Student: What is the target, and where does the binder sit?

Tutor: It is the bacterial heat shock protein HspQ. The binder, a nanobody, is modelled against a site of strands, loops and short helices that mixes aromatic and acidic side chains. All structures and outcomes here come from computation, not from experiment.

Student: The target sequence is: MIFHLGQIVEHVRFGYRGVVYHCDEEFSLTEEWYDEMAKSKPPKNKPWYGVLVHGSNSATYVAQRHLTLSRNKSRIEHPDVVYYFDEFDGFEYRPRQLN

The starting nanobody is: QVQLVESGGGLVQAGGSLTLSCVASGRTSSIYAMGWFRQAPGKEREFVAAINLNLDIINYADSVKGRFTISRDDAKNTVYLQMNSLKPEETAVYYCAAVLKFTTVRFPENYDYWGQGTQVTVSS

Predicted structure:
Amino acid sequence: MIFHLGQIVEHVRFGYRGVVYHCDEEFSLTEEWYDEMAKSKPPKNKPWYGVLVHGSNSATYVAQRHLTLSRNKSRIEHPDVVYYFDEFDGFEYRPRQLN
Amino acid sequence: QVQLVESGGGLVQAGGSLTLSCVASGRTSSIYAMGWFRQAPGKEREFVAAINLNLDIINYADSVKGRFTISRDDAKNTVYLQMNSLKPEETAVYYCAAVLKFTTVRFPENYDYWGQGTQVTVSS
């Protein structure tokens, strides 16, 4: 895995920022989801990440190859950040123990 | 299409317990998450608990942590909400909800399918 919980990332194609709140070593959703949502057919045997999308109340499930660390380290504006993280150090978030 | 049917509501004294059930039918293998919401008279629908069915990730509202437990039985396509140490302010209609796409689970607007609700009344 390249990314970990609390890192601020950017989608390489769509440019949105977010914070990683879930990590899978391999694709972990259904085949139906993959067929409908993963048009570029990213490898299933590589990591996939849940991302809280900045400026929204939404999340995305993104293959590792479609993410990069964001150069913009500003806080992520998402109402669920408080439920997954308890500190921000100016660079990344710290996961809450009780999640 | 998914259909959801809640059961297990009723009248209980403060400090008591109830177990709610939600049976899903239809495209149940496509469900990403199921959640419980409640709505008291004159209030907006509020989040109670949710479970991600693929990833076993569980979320609770802060007000119910330690007293409520969400669980599932995949063989029955059923999600349960065990409610212990009930308080009068938890009197509400409890709704089961489901979503088929990856999203966060605490906001009602993120859910696509809803049950008709079951009444829970907690007396003093």
């Amino acid at each position: 895995m390249i990314f970990h919980l609390g890192q601020i990332v950017e989608h390489v194609r769509f440019g949105y920022r977010g914070v990683v709140y879930h990590c899978d070593e391999e694709f972990s959703l259904t085949e139906e989801w993959y067929d409908e949502m993963a048009k570029s057919k990213p490898p299933k045997n590589k990591p996939w990440y849940g991302v809280l999308v900045h400026g929204s109340n939404s999340a995305t499930y993104v293959a590792q190859r479609h993410l990069t660390l964001s150069r913009n380290k500003s806080r992520i504006e998402h109402p669920d950040v408080v439920y997954y993280f308890d500190e921000f150090d100016g660079f990344e978030y710290r996961p809450r123990q009780l999640n | 299409q998914v259909q959801l049917v809640e059961s297990g509501g009723g009248l209980v004294q403060a400090g008591g317990s109830l177990t709610l059930s939600c049976v899903a039918s239809g495209r149940t293998s496509s469900i990403y998450a199921m959640g419980w919401f409640r709505q008291a008279p004159g209030k907006e629908r509020e989040f109670v608990a949710a479970i991600n069915l693929n990833l076993d990730i569980i979320n609770y509202a802060d007000s119910v942590k330690g007293r409520f437990t969400i669980s599932r039985d995949d063989a029955k396509n059923t999600v349960y909400l065990q409610m212990n140490s009930l308080k009068p302010e938890e009197t509400a209609v409890y709704y089961c909800a489901a979503v088929l796409k990856f999203t966060t689970v605490r906001f009602p607007e993120n859910y696509d399918y809803w049950g008709q609700g079951t009444q829970v009344t907690v007396s003093s």

How do they meet?

Tutor: Numbering each chain sequentially, without an antibody scheme, the binder's CDR1 lies by target L29, E32 and E36, and its CDR2 by H22, S28 and Y84. CDR3 stretches from target Y21 and Y61 to N57, D80 and Y83. Each variant is compared with the parent sequence, the best design so far.

Student: What does T to L at position 104 do?

Tutor: It is predicted to be severely damaging. Binder T104, in CDR3, hydrogen-bonds to target D80 and the backbone of N57. With leucine, no reliable binding arrangement emerges, perhaps because it is larger and has no hydroxyl.

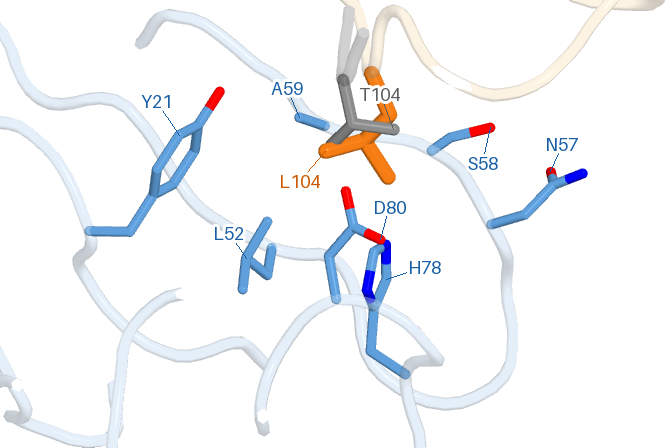
T to L at position 104 near target N57 and D80, with the old side chain gray, the new one orange and target residues blue. Dashes in these pictures mark polar contacts in a single prediction; the text goes by what most predictions agree on, which may be fewer bonds.

Student: And L to F at position 55?

Tutor: That is predicted to be tolerated, with no real change. In CDR2, leucine rests against target H22 and S28, whereas phenylalanine touches S28 and L29. Binder I57 loses target H22 and binder N59 loses Y84. With no net gain, the parent sequence stays.

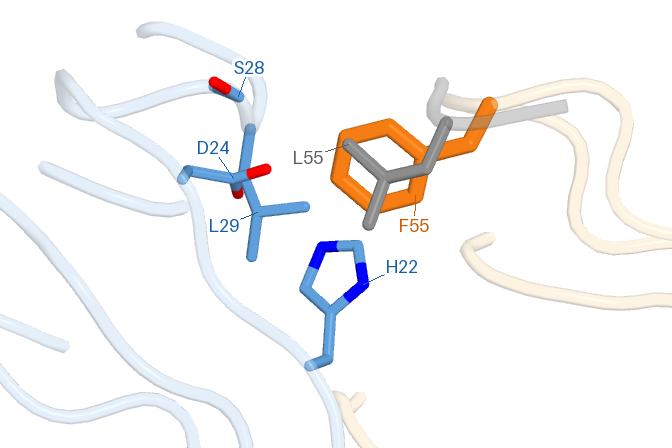
L to F at position 55, with target H22, S28 and L29.

Student: What about T to V at position 104?

Tutor: The prediction is heavily damaging, and the complex cannot be placed with confidence. Valine has nearly threonine's shape, with a methyl replacing the hydroxyl, so the polar group facing target N57 and D80 probably matters.

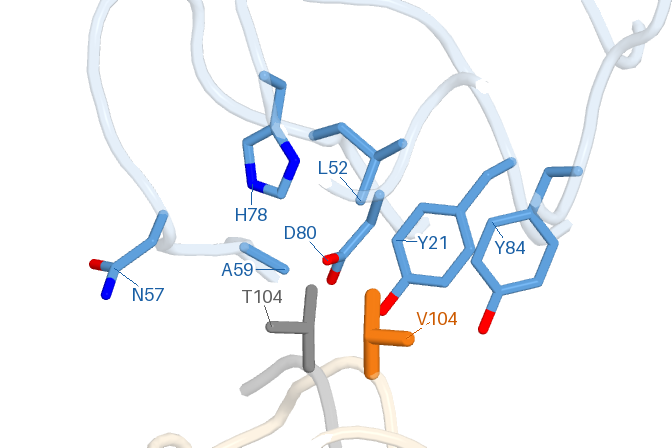
T to V at position 104, with target N57, H78 and D80.

Student: Suppose we combine I to L at position 57, N to A at position 59 and F to Y at position 107.

Tutor: Together they are predicted to be strongly advantageous, giving a new parent sequence. Binder Y107 keeps phenylalanine's packing on target N57 and P79 and adds packing and a hydrogen bond with D80, while binder T104 gives up its own bond to D80. Binder L57 only grazes H22, and binder A59 cannot bond to Y84. Tyrosine's hydroxyl is a plausible source of the gain, but no variant isolates it.

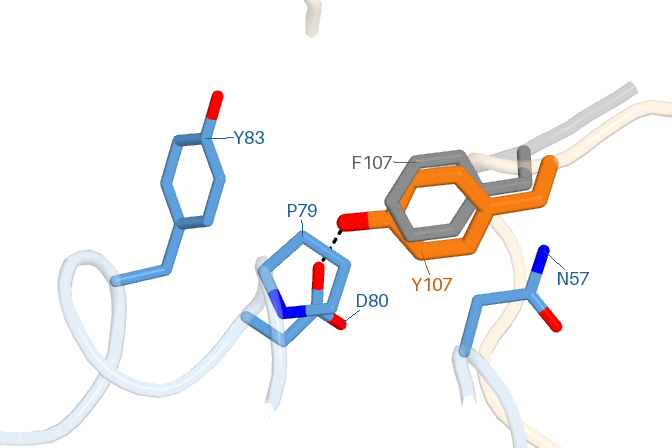
F to Y at position 107, with target N57, P79 and D80.

Student: How about S to N at position 29 with Y to D at position 107?

Tutor: This pair is predicted to be very damaging, leaving no dependable model of the complex. Binder S29 only brushed target T30 and E32. Aspartate at 107 removes the ring and would put a negative charge near target D80, so it is the likelier cause.

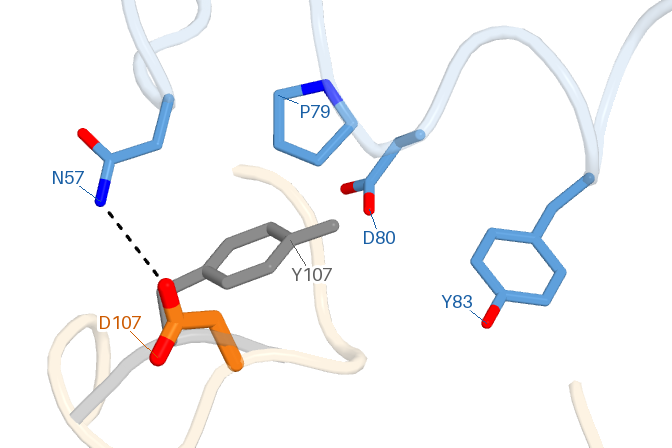
Y to D at position 107, with target P79, D80 and Y83.

Student: Take R to E at position 27, S to R at position 29 and L to F at position 100.

Tutor: That variant is predicted to be damaging, though less drastically. Binder R27 loses its salt bridge to target E36, and glutamate finds no partner on this acidic helix. Binder R29 barely reaches T30 and E32, so moving the positive charge along CDR1 does not appear to compensate. Binder F100, like leucine, just skims target W33.

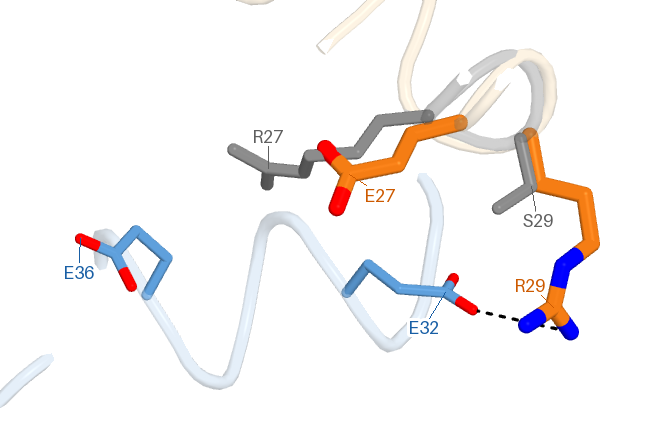
S to R at position 29 and R to E at position 27, with target E32 and E36.

Student: What comes of N to T at position 52 with L to I at position 57?

Tutor: They are predicted to be advantageous, and both enter the parent sequence. The restored isoleucine packs against target H22, which leucine hardly reached, and binder L55 gains S28. Binder position 52 has no lasting contact either way. Isoleucine's branching may fit better, though threonine could help indirectly.

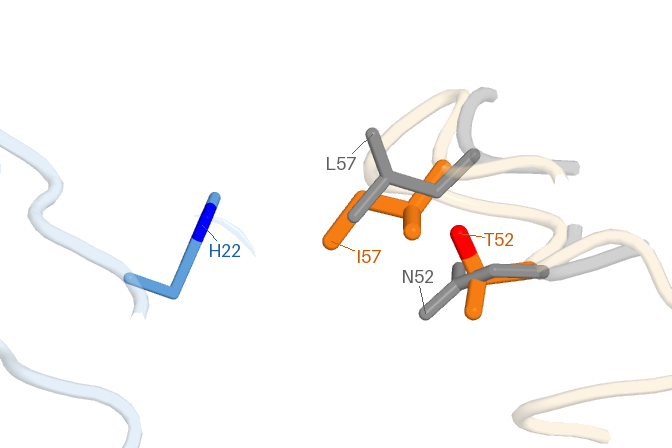
L to I at position 57 and N to T at position 52, with target H22.

Student: And F to M at position 102, T to N at position 104 and E to H at position 109?

Tutor: These are predicted to be badly damaging, with no trustworthy pose. They alter the binder's ring lying against target Y21 and Y61 and both side chains, T104 and E109, that bond to target N57 from the mutated sites. Their effects cannot be separated.

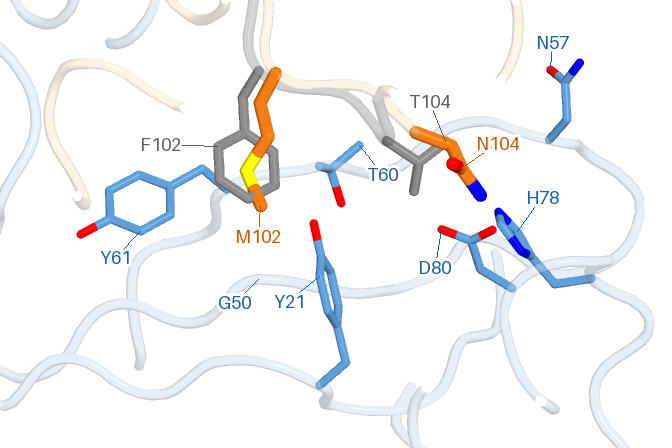
F to M at position 102 and T to N at position 104, laid onto the parent sequence's pose, with target Y21, N57, Y61 and D80.

Student: What does F to V at position 102 do alone?

Tutor: It is predicted to be advantageous and is carried forward. Phenylalanine spread across target Y21, L29, G50, A59, T60 and Y61. Valine keeps T60 and Y61 and picks up W33. Meanwhile binder L55 reaches Y61, binder I57 reaches Y21, and binder T104 packs on S58. The smaller side chain seems to let its neighbours settle closer.

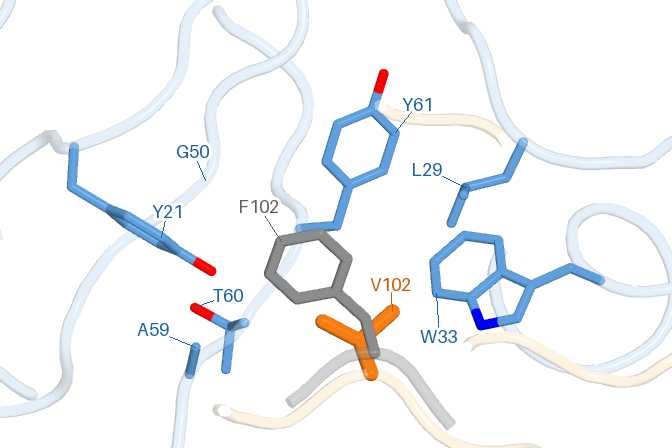
F to V at position 102, with target Y21, W33, T60 and Y61.

Student: What about R to K at position 27 with L to T at position 55?

Tutor: The predicted effect is strongly damaging. Binder R27 pairs with target E32 and E36 in this parent sequence, but lysine holds only E36. Binder L55 covered H22, S28, L29 and Y61, while the shorter, more polar threonine scarcely meets S28. Either loss could matter.

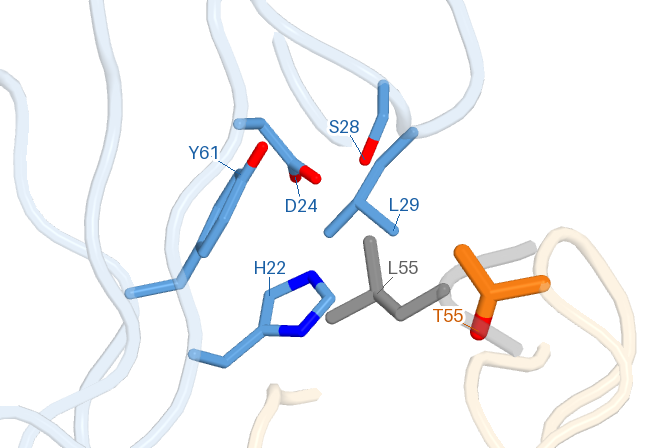
L to T at position 55, with target H22, S28, L29 and Y61.

Student: Consider L to V at position 100, V to F at position 102 and Y to L at position 107.

Tutor: This set is predicted to be highly damaging. Binder F102 recovers its broad footprint, but V100 drops a faint contact with target W33, and L107 cannot hydrogen-bond to D80. In CDR1, binder R27 loses target E36 and S30 loses E32, so the cost may extend beyond the mutated loop.

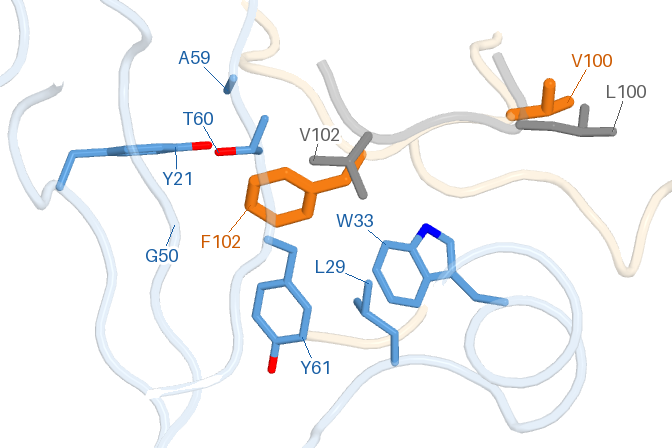
V to F at position 102 and L to V at position 100, with target Y21, W33 and Y61.

Student: And L to Y at position 55 with L to N at position 100?

Tutor: They are predicted to be very damaging. Binder Y55 keeps leucine's packing and adds hydrogen bonds to target D24, S28 and Y61, while N100 still only grazes W33. However, binder S30 loses target E32, I57 loses Y21 and T104 loses S58. The local gains do not explain the result; those wider losses might.

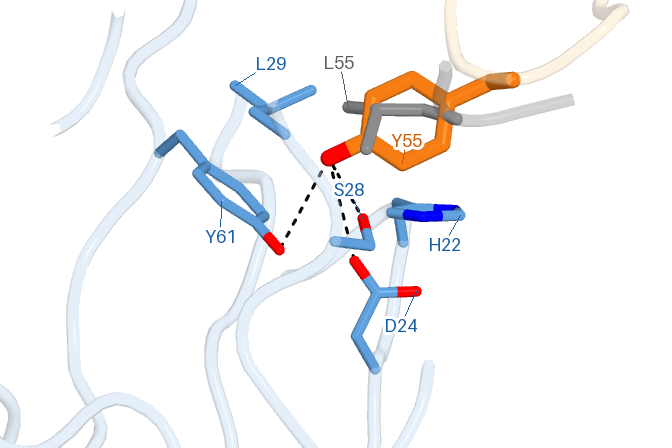
L to Y at position 55, with target D24, S28 and Y61.

Student: How does Y to P at position 32 fare?

Tutor: It is predicted to be severely damaging. Binder Y32 lies against target L29, and proline makes no stable contact. Binder L55 also leaves S28, and I57 leaves Y21 and H22. Losing the ring, or constraining the backbone, may unsettle CDR2 as well as CDR1.

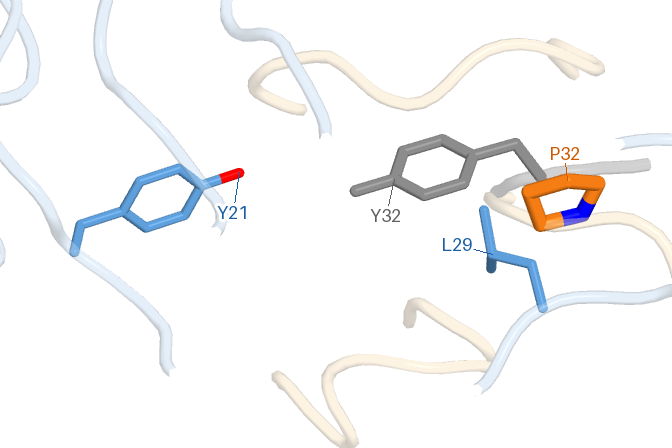
Y to P at position 32, with target Y21 and L29.

Student: What of L to F at position 55, I to R at position 57 and V to N at position 99?

Tutor: The combination is predicted to be greatly damaging. Binder F55 retains only target H22. Binder R57 hydrogen-bonds to H22 but lacks isoleucine's packing on Y21, and position 99 stays off the interface. Phenylalanine was tolerated in an earlier background, so its partners or the changed surroundings may be responsible.

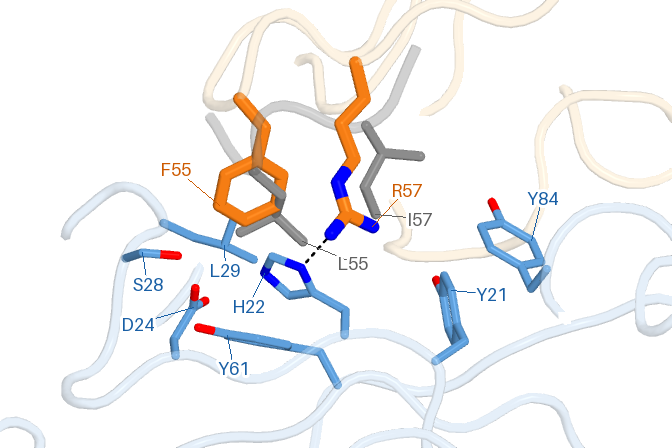
L to F at position 55 and I to R at position 57, with target Y21, H22 and Y61.

Student: Now S to I at position 29, V to W at position 102 and T to Q at position 104?

Tutor: These are predicted to be heavily damaging. Binder W102 packs widely and bonds to target Y21, and Q104 bonds to Y21, D80 and Y84. But the bond from 104 to the target's N57 backbone goes, binder positions 29 and 30 lose their bonds to E32, and binder Y32 leaves target L29. Larger CDR3 side chains may win contacts by displacing other loops.

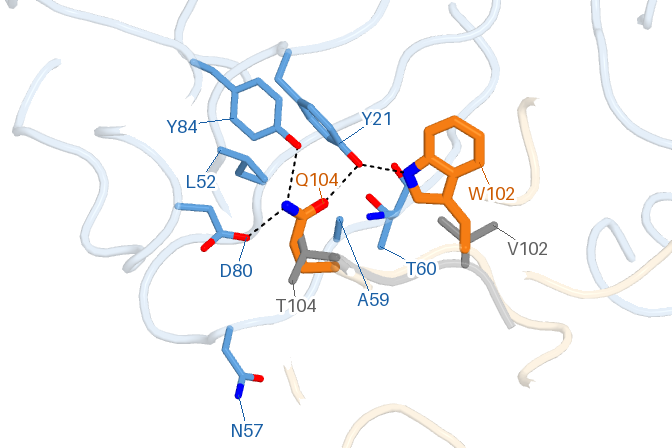
T to Q at position 104 and V to W at position 102, with target Y21, N57, D80 and Y84.

Student: And N to S at position 54 with Y to D at position 107?

Tutor: The prediction is strongly damaging. Binder S54 touches target L29 as asparagine did. Binder D107 bonds to target N57 but abandons P79 and D80, and binder E109 loses N57. A carboxylate again looks ill suited beside D80, though it is never tested alone.

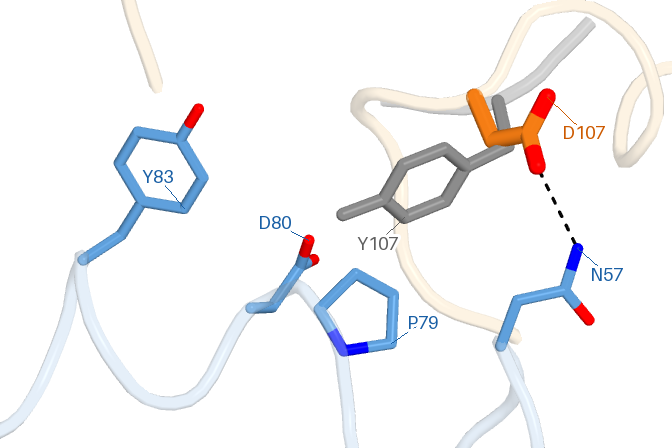
Y to D at position 107, with target N57, P79 and D80.

Student: What about T to N at position 52, D to G at position 56 and T to S at position 104?

Tutor: That variant is predicted to be very damaging. Binder S104 keeps the bond to the target's N57 backbone and adds bonds to H78 and D80, but loses packing on A59, H78 and D80. Binder T103 loses its bond to S58. Threonine's methyl may count too, although binder positions 52 and 56, neither in steady contact, could affect CDR2's shape.

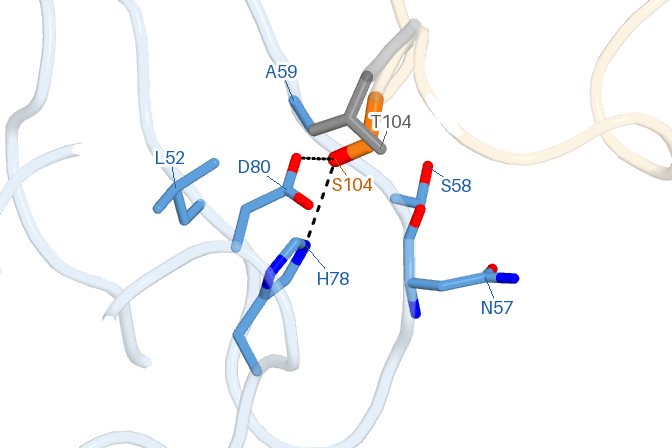
T to S at position 104, with target A59, H78 and D80.

Student: Take L to F at position 55, V to P at position 102 and N to D at position 110.

Tutor: Together they are predicted to be severely damaging, and no convincing pose remains. Binder L55 and V102 both packed on target Y61, and N110 bonded to the target's N57 backbone. Proline might distort CDR3, and aspartate lacks asparagine's hydrogen-bond donor, but neither explanation is isolated.

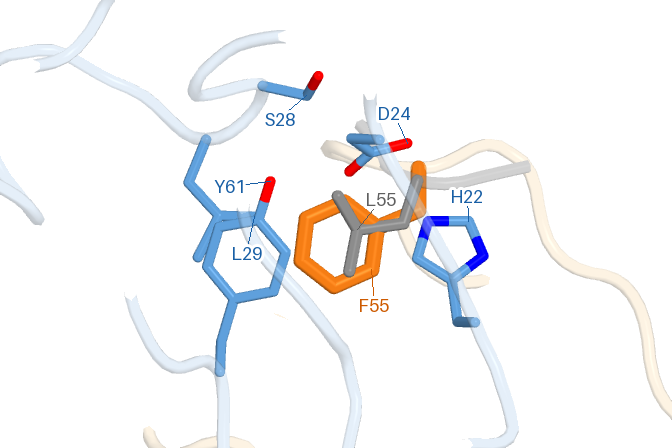
L to F at position 55, laid onto the parent sequence's pose, with target H22, L29 and Y61.

Student: And T to N at position 52, V to F at position 102 and Y to F at position 107?

Tutor: These reversions are predicted to be highly damaging. Binder F107 loses target D80, though T104 bonds to it again. With F102 back, binder L55 leaves Y61 and I57 leaves Y21, which fits the idea that the ring crowds its neighbours.

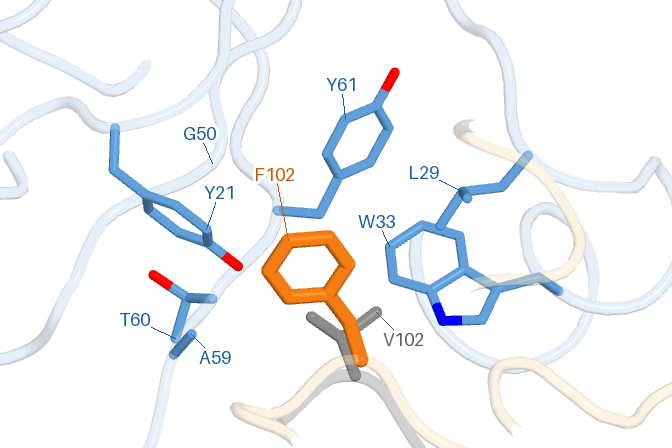
V to F at position 102, with target Y21, L29 and Y61.

Student: Which design is best overall?

Tutor: The one carrying N to T at position 52, N to A at position 59, F to V at position 102 and F to Y at position 107. It is predicted to bind far better than the start, with a confidently modelled interface. Its sequence is: QVQLVESGGGLVQAGGSLTLSCVASGRTSSIYAMGWFRQAPGKEREFVAAITLNLDIIAYADSVKGRFTISRDDAKNTVYLQMNSLKPEETAVYYCAAVLKVTTVRYPENYDYWGQGTQVTVSS

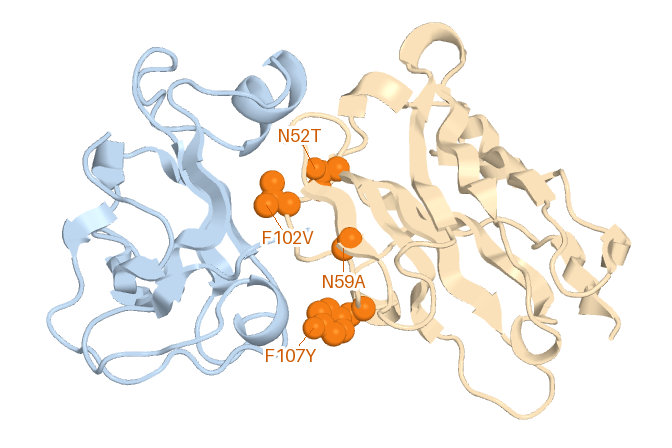
The whole final complex, with the target pale blue, the binder pale orange and side chains that differ from the start as orange spheres.

Student: So what does this target want from a binder?

Tutor: In CDR3, the predictions favor a compact hydrophobic valine at 102 against target W33, T60 and Y61, threonine at 104 between N57 and D80, and tyrosine at 107 to cover P79 and bond to D80. Binder E109 and N110 add polar contacts with target N57.

In CDR2, they favor leucine at 55 and isoleucine at 57 over target Y21, H22 and Y61. In CDR1, they favor arginine at 27 and serines at 29 and 30 facing the acidic E32 and E36 helix, with tyrosine at 32 on target L29.

They disfavor nonpolar replacements at 104 and proline at 32 and, less certainly, acidic residues at 27 or 107 and bulky rings at 102. Extra contacts at one position tend not to pay when the other loops lose theirs.